The site on this Alphaproteobacteria cupin type-2 domain-containing protein posed a mixed chemical problem: an antibody Fv had to cover strands and loops where charged side chains lay among hydrophobic ones, along with the target's C-terminal tail. Every structure and outcome here was computed, and no binding was measured.

Target: MKAERKREPVKDASHLYEVERRAYHLERPGFRIAELQLSPTQKVPWHSHSNISDTFYVLQGTMRLFLQEPKQEVILQPGESFVAAIGRPHLVTNGGQTSLTFLIMQGVGEYDYVPLV

Starting Fv: VH: EVQLVESGGGVVQPGRSLRLSCAASGFTFSSYNMHWVRQAPGKGLEWVAVIMYGRNRQYYADSVKGRFTISRDNSKSTLYLQMNNLRAEDTAVYYCARFMPLISEYVNGFMPAMDYWGQGTLVTVSS VL: QSVLTQPPSVSAAPGQKVTISCSGSSSDFGLLDISWYQQLPGTAPKLLIYDNNKRPSGIPDRFSGSKSGTSATLGITGLQTGDEADYYCGTTSLESISVVFGGGTKLTVL

Folding the sequences together gives this model.
């Protein structure tokens, strides 16, 4: 009888992609608020979350957000927001030529990071 | 040691169907995204499809959407490609490839690339 | 949408250095993570470079990768006749969950 080893959920994605700056404003079981700053060439790669949604809120610069299921592209300016629903694949990019700064509010539920590419 | 072995290629008429298999060994198959990539004779590489680790997320190249279905059986460590309504332009060597997204605390770092490929199986679609 | 353009062929003598380019048509190229694959005649592709400039275990350091602007480059130093192959760049598309390959570059070692 062969034991199948399952892949463990990624609980901390901070080492999986580079950012200019990262800060945590609140972190509690099932919910957190992070601030990310991306250069024009940095991104949060395609991924999904099994149990939580991501709410993005742009502080400075322009966010170009790509989603699947269904396919969608969203452009966000400062003060604008968008919710990537539970399980929905998304890719966060900088849509401009200067740094993108945004809040990401994640919850409510158990965090994971499911890389898709 | 990682091995991927494709099978099921052959000569078929246009409009017919064919099912490819890729037998995997030497790694925990259920933890990896798996791809099909094809190469027409004398041509370059063309990505065909991916199936994610776990269940039920698949993505396809536009050229095969609606005709091809990628699937996997984790208990047999086997990847499949069901190819329906075959066309002459589907003629190619079909490779399966392992794609390494990050595996949580077992892997530090991220390798967004196809790190192991099978040797391919030839599909010829001709009258 | 991502389109990767490679020269169809390059050549150089044994012992020389050669570079193979991979360029994109859009300003989004800087966001792409470029991989490189070697395909020796009659064989399956083999990964040489991932994440723009990283080598998997077993790939000698005479293979290198770089990316700047709208172009990525595979560098091969100390050319050997066994390096004669087709070389492909590849990346994940930004607009969808898909993979794109360049058209390939045939390296001839003269």
């Amino acid at each position: 009888m062969k034991a199948e080893r399952k892949r463990e959920p990624v609980k901390d994605a901070s080492h999986l992609y580079e950012v200019e700056r990262r800060a945590y404003h609140l972190e509690r079981p099932g919910f957190r608020i992070a601030e990310l700053q991306l250069s024009p060439t940095q991104k949060v790669p395609w991924h999904s979350h099994s149990n939580i949604s991501d709410t993005f809120y742009v502080l400075q610069g322009t966010m170009r957000l790509f989603l699947q299921e269904p396919k969608q592209e969203v452009i966000l300016q400062p003060g604008e927001s968008f919710v990537a629903a539970i399980g929905r694949p998304h890719l966060v990019t900088n849509g401009g030529q200067t740094s993108l700064t945004f809040l990401i509010m994640q919850g409510v539920g158990e965090y994971d990071y499911v890389p898709l590419v | 040691e990682v091995q991927l072995v494709e099978s099921g290629g052959g000569v078929v008429q246009p409009g017919r169907s064919l099912r490819l298999s890729c037998a995997a060994s030497g790694f925990t198959f259920s933890s990896y995204n798996m791809h099909w990539v094809r190469q027409a004779p004398g041509k370059g590489l063309e990505w065909v499809a991916v199936i994610m680790y776990g269940r039920n997320r698949q993505y396809y190249a536009d050229s095969v959407k609606g005709r091809f279905t990628i699937s996997r059986d984790n208990s047999k460590s086997t990847l499949y490609l069901q190819m329906n309504n075959l066309r002459a332009e589907d003629t190619a060597v079909y490779y399966c490839a392992r794609f390494m997204p990050l595996i949580s605390e077992y892997v530090n770092g991220f390798m967004p690339a196809m790190d192991y490929w099978g040797q391919g199986t030839l599909v010829t679609v001709s009258s | 949408q991502s389109v990767l353009t490679q020269p169809p062929s390059v050549s150089a003598a044994p012992g020389q250095k050669v570079t193979i380019s991979c360029s994109g048509s859009s300003s989004d190229f800087g966001l792409l993570d470029i991989s490189w694959y070697q395909q020796l005649p009659g064989t399956a592709p083999k990964l040489l470079i991932y994440d723009n400039n990283k080598r998997p275990s077993g790939i000698p350091d005479r293979f290198s990768g770089s990316k700047s602007g709208t172009s990525a480059t595979l560098g091969i130093t100390g050319l050997q006749t066994g390096d004669e192959a087709d070389y492909y760049c590849g990346t994940t598309s930004l607009e969808s969950i898909s993979v794109v390959f360049g058209g390939g570059t045939k390296l001839t070692v003269l």

Numbering runs sequentially along each chain. Residues labelled heavy-chain or light-chain belong to the antibody, and all others to the target. Each design modified the incumbent, the best design up to that point.

## Design 1: heavy-chain Y59S

Heavy-chain Tyr59, in CDR-H2, hydrogen-bonded to Glu69. The model said Y59S weakened the interface. Serine made no steady contact, probably being too short to reach the carboxylate, and some packing on Leu116 and Val117 was lost elsewhere. Tyrosine stayed.

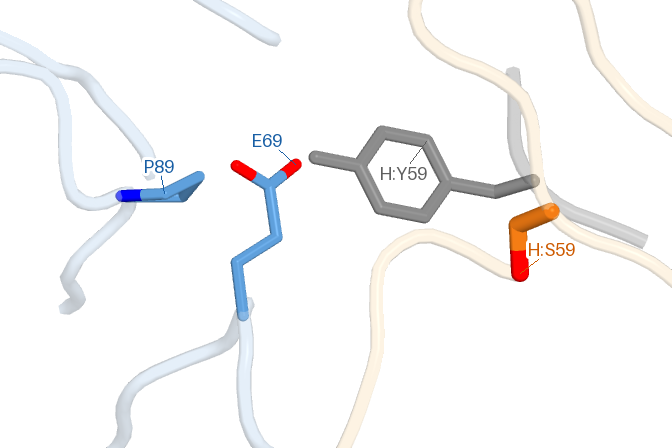
Heavy-chain Y59S near Glu69 and Pro89, with the old side chain gray, the new one orange and target residues blue. The close-ups each come from a single predicted structure, whose polar contacts are dashed; the text counts only contacts that most of the models share.

## Design 2: light-chain G30L+E95Y

Light-chain Gly30 (CDR-L1) grazed Thr41, while light-chain Glu95 (CDR-L3) only brushed Trp46, Phe66, Gln68 and Lys71. With both mutations included, the binder was predicted to track the incumbent closely. The leucine packed on Thr41 and the tyrosine on Phe66, but losses elsewhere at Arg7, Val114 and Val117 may have offset this. Neither was kept.

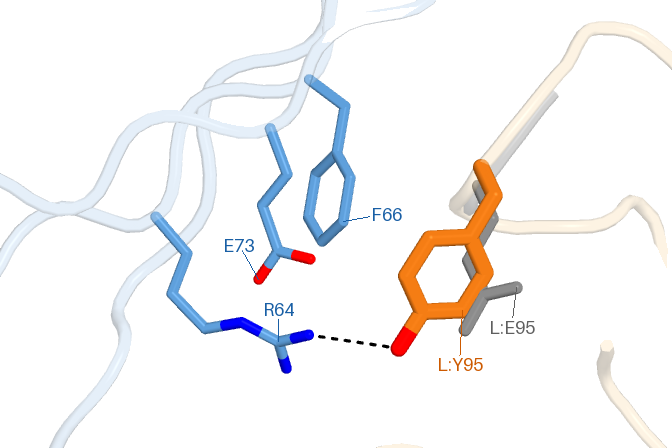
Light-chain E95Y with Arg64, Phe66 and Glu73.

## Design 3: heavy-chain F99L+I103P

In CDR-H3, heavy-chain Phe99 rested on Val117, and heavy-chain Ile103 had no stable partner. Predicted affinity fell, and the pair was dropped. The leucine still met Val117, the proline reached Leu16, and the loop gained further contacts, so the contacts did not explain the decline. A smaller cover for Val117 or a stiffer loop could have been responsible.

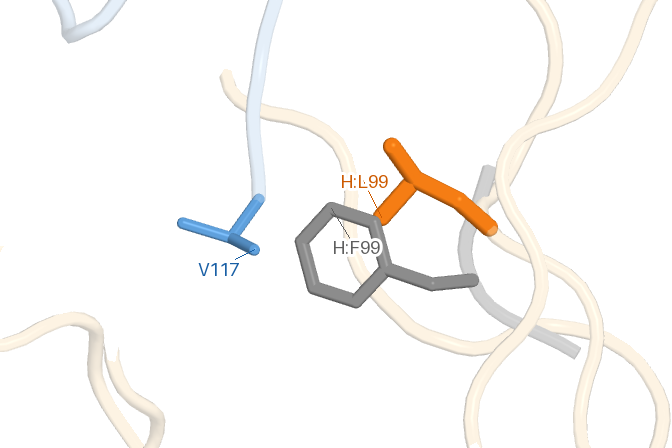
Heavy-chain F99L beside Val117.

## Design 4: light-chain L31I+I97N

Light-chain Leu31 packed on Thr41 and Thr93 and hydrogen-bonded through its backbone to Lys43. Light-chain Ile97 lay against Trp46, Gln68 and Leu116. The model said the pair severely weakened the interface, and it was discarded. No reliable binding arrangement emerged. Asparagine plausibly suited the largely hydrophobic patch poorly, and isoleucine's branching may have disturbed CDR-L1, but the effects could not be separated.

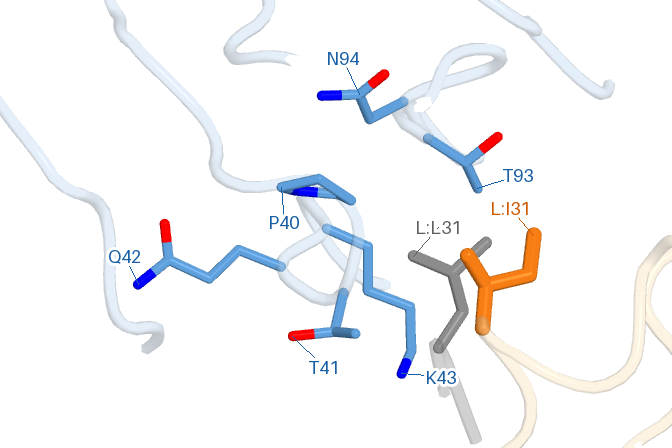
Light-chain L31I with Pro40, Thr41, Gln42, Lys43, Thr93 and Asn94.

## Design 5: heavy-chain E105H

Heavy-chain Glu105, in CDR-H3, had no lasting contact with the target. With E105H, the binder was expected to perform much like the incumbent. Histidine found no partner either, suggesting that this position contributed little, and it was not retained.

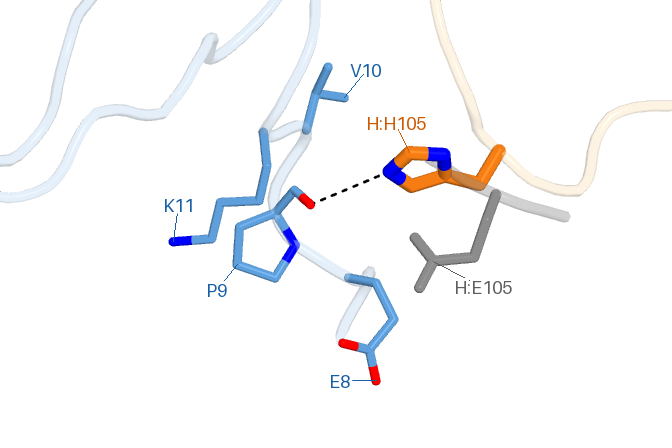
Heavy-chain E105H near Glu8, Pro9, Val10 and Lys11.

## Design 6: light-chain T92V

Light-chain Thr92, in CDR-L3, packed against Val117. Predicted affinity rose with T92V, making this the incumbent. Valine kept the contact, while heavy-chain Asn33 now packed on Val117 and hydrogen-bonded to its backbone, and light-chain Leu94 met Lys43. Replacing a hydroxyl with a methyl preserves shape while removing polarity, which probably seated the target's terminal valine better.

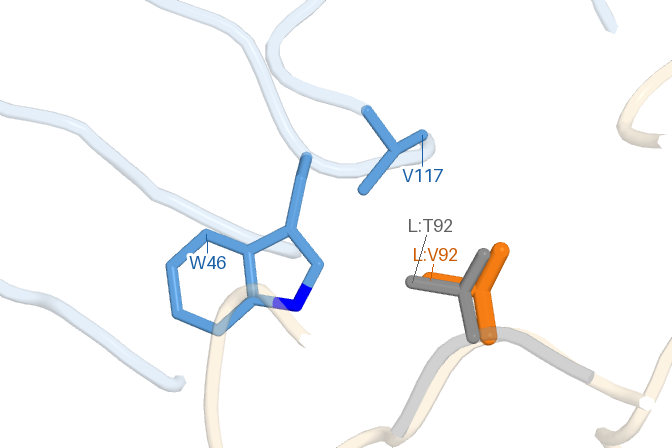
Light-chain T92V with Trp46 and Val117.

## Design 7: heavy-chain I103L+S104D

By now heavy-chain Ile103 touched Leu16, whereas heavy-chain Ser104 had no steady partner. The model said the pair left interface strength about the same. The leucine packed on Arg7 instead, and the aspartate hydrogen-bonded to His15. Exposed hydrogen bonds compete with water, which may explain the lack of gain. The incumbent stood.

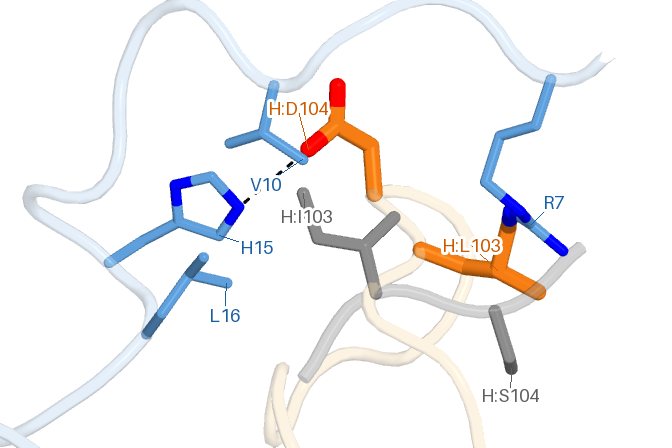
Heavy-chain I103L+S104D with Arg7, Val10, His15 and Leu16.

## Design 8: heavy-chain Y106D + light-chain G30R

Heavy-chain Tyr106 (CDR-H3) made only glancing contact with Lys2, as did light-chain Gly30 with Thr41. With both mutations, the binder was predicted to outbind the incumbent, and both were carried forward. The aspartate had no steady contact, but the arginine hydrogen-bonded to the backbone of Pro40 and Asn94. Its long reach and hydrogen-bond donors suit exposed carbonyls, making it the likelier contributor, although neither mutation was tested alone.

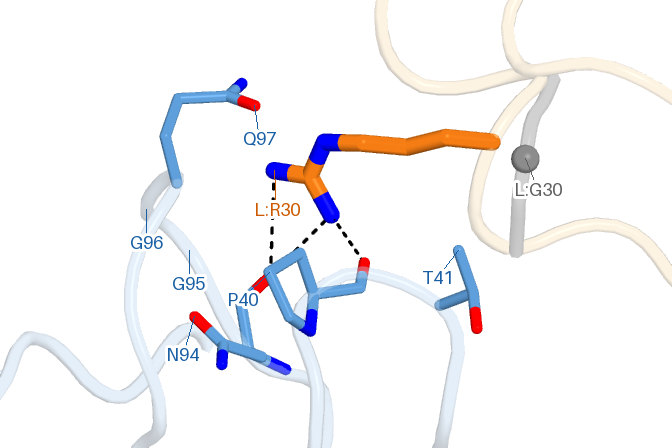
Light-chain G30R with Pro40, Thr41, Asn94, Gly95, Gly96 and Gln97.

## Design 9: heavy-chain G54P+Q58K

Neither heavy-chain Gly54 nor heavy-chain Gln58, both in CDR-H2, engaged the target steadily. Computed affinity rose, and this design became the incumbent. The proline only skimmed Val114 and the lysine had no partner. Nearby, however, heavy-chain Met52 gained Val117 and heavy-chain Tyr59 gained Gln68, while light-chain Arg30 reached the Gly96 backbone. Proline may have steadied the loop, though the credit belonged to the pair.

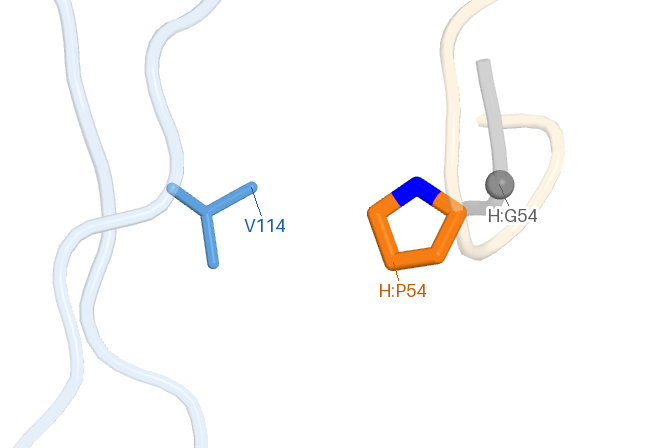
Heavy-chain G54P beside Val114.

## Design 10: heavy-chain Y32L+P54F

Heavy-chain Tyr32, in CDR-H1, had no persistent contact, and heavy-chain Pro54 just reached Val114. The model said the pair greatly weakened the interface, so it was dropped. The leucine remained unengaged and the phenylalanine packed on Pro9 and Val114. Contacts along the target's N-terminal segment rearranged, and heavy-chain Asn33 lost its hold on Val117. Either mutation could have disturbed the loops around the tail.

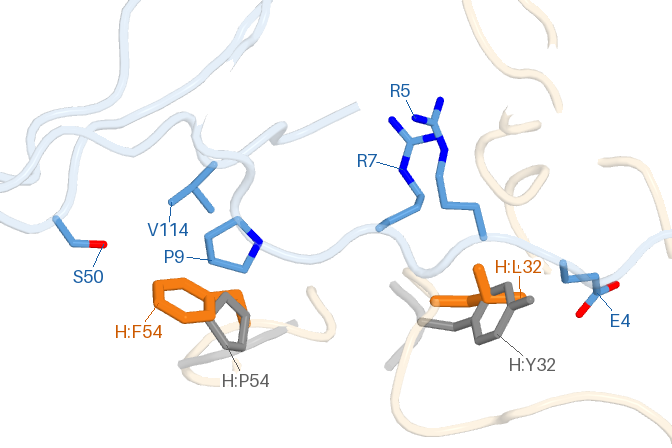
Heavy-chain Y32L+P54F with Glu4, Arg5, Arg7, Pro9, Ser50 and Val114.

## Design 11: heavy-chain F99E

Heavy-chain Phe99 still lay against Val117. With F99E, the binder was predicted to fall far short of the incumbent. Glutamate formed a salt bridge with Arg7, but the antibody shifted on the target, and Val117 lost both this position and heavy-chain Asn33 as partners. The ion pair apparently could not repay the loss of hydrophobic enclosure. Phenylalanine stayed.

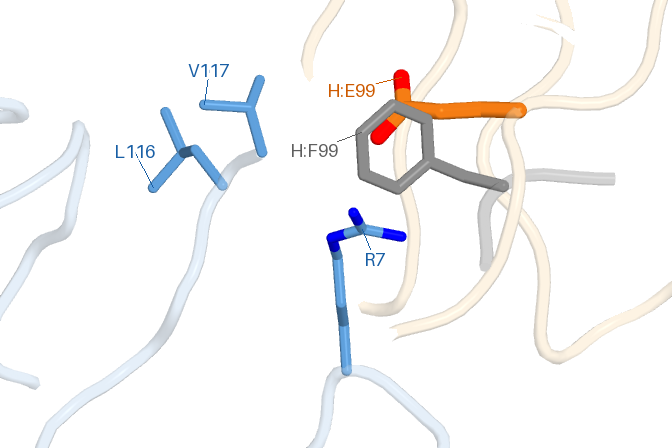
Heavy-chain F99E with Arg7, Leu116 and Val117.

## Design 12: light-chain R30V+L31Y

Light-chain Arg30 packed on Pro40 and bonded to the backbone of Pro40, Asn94 and Gly96. Light-chain Leu31 touched Thr41, Thr93 and Lys43. Predicted affinity dropped, and the incumbent remained. The valine packed on Thr41, while the tyrosine took over the Pro40 and Asn94 bonds and packed more widely. The Gly96 bond disappeared, and the ring may have been a poorer substitute for arginine than its contacts suggested.

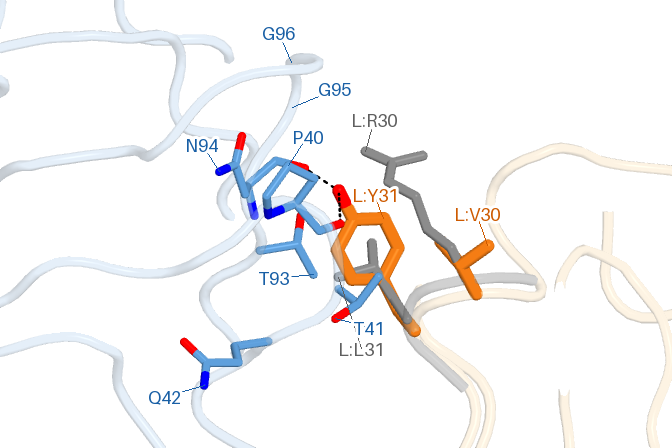
Light-chain R30V+L31Y with Pro40, Thr41, Gln42, Thr93, Asn94, Gly95 and Gly96.

## Design 13: light-chain S57L

Light-chain Ser57, in CDR-L2, made no steady target contact. The model said S57L left binding essentially intact. Leucine was equally unengaged, probably lying outside the interface, although CDR-H3 lost some packing on Arg7 and Pro115. It was not adopted.

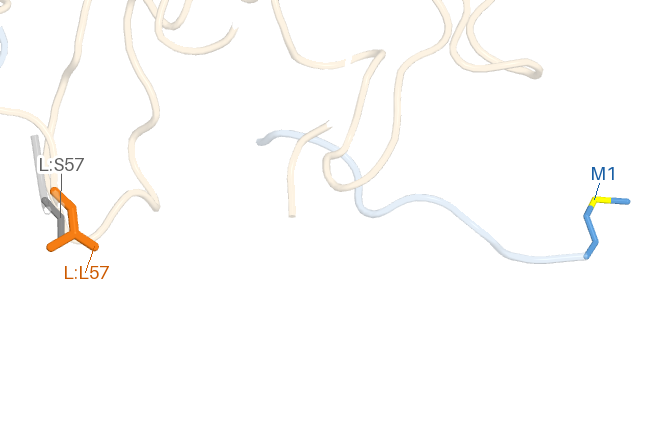
Light-chain S57L with Met1.

## Design 14: heavy-chain Y53M

Heavy-chain Tyr53, in CDR-H2, packed on Arg7. With Y53M, the binder was expected to stay level with the incumbent. Methionine instead hydrogen-bonded to Arg7 through its backbone, and heavy-chain Leu102 lost its packing there. The ring therefore seemed dispensable, but tyrosine was retained.

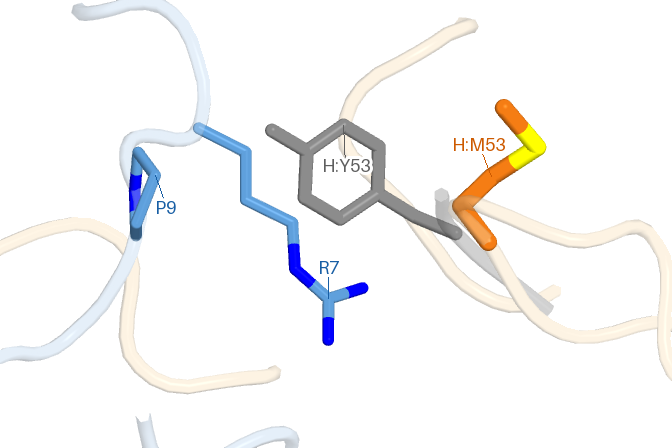
Heavy-chain Y53M with Arg7 and Pro9.

## What the predictions favored

Design 9 was best overall, with a confidently modelled interface and far better predicted binding than the start. It carried heavy-chain G54P+Q58K+Y106D and light-chain G30R+T92V.

Final Fv: VH: EVQLVESGGGVVQPGRSLRLSCAASGFTFSSYNMHWVRQAPGKGLEWVAVIMYPRNRKYYADSVKGRFTISRDNSKSTLYLQMNNLRAEDTAVYYCARFMPLISEDVNGFMPAMDYWGQGTLVTVSS VL: QSVLTQPPSVSAAPGQKVTISCSGSSSDFRLLDISWYQQLPGTAPKLLIYDNNKRPSGIPDRFSGSKSGTSATLGITGLQTGDEADYYCGTVSLESISVVFGGGTKLTVL

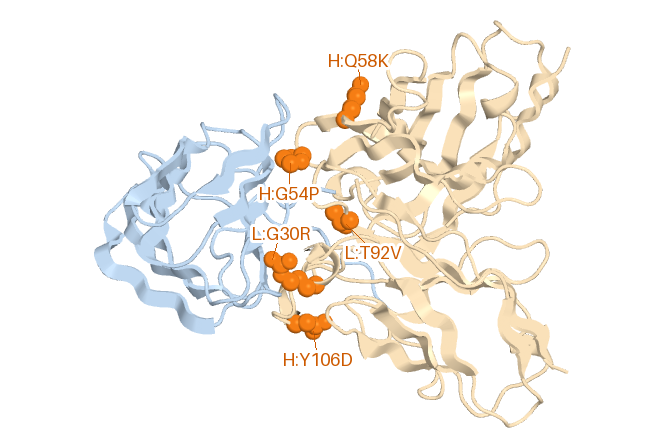
The final complex, with the target pale blue, the binder pale orange and side chains that differ from the start as orange spheres.

Above all, the predictions favored a largely nonpolar enclosure for Val117: phenylalanine at heavy-chain 99, methionine at heavy-chain 52 and valine at light-chain 92, with heavy-chain Asn33 bonding to the target backbone. Light-chain Leu31, Leu94 and Ile97 supplied hydrophobic packing around Thr93, Phe66 and Trp46.

Polar positions appeared to need reach and a matching partner: tyrosine at heavy-chain 59 for Glu69, and arginine at light-chain 30 for the Pro40, Asn94 and Gly96 backbone. Salt bridges from heavy-chain Arg57 to Glu69, light-chain Asp28 to Arg64 and light-chain Asp33 to Lys43 were present at start and finish, though never tested.

The predictions disfavored glutamate at heavy-chain 99 and serine at heavy-chain 59. Paired mutations also cautioned against bulk at heavy-chain 54 and against replacing light-chain Leu31 or Ile97. Extra peripheral contacts were a poor guide, especially when they came at the expense of the grip on Val117.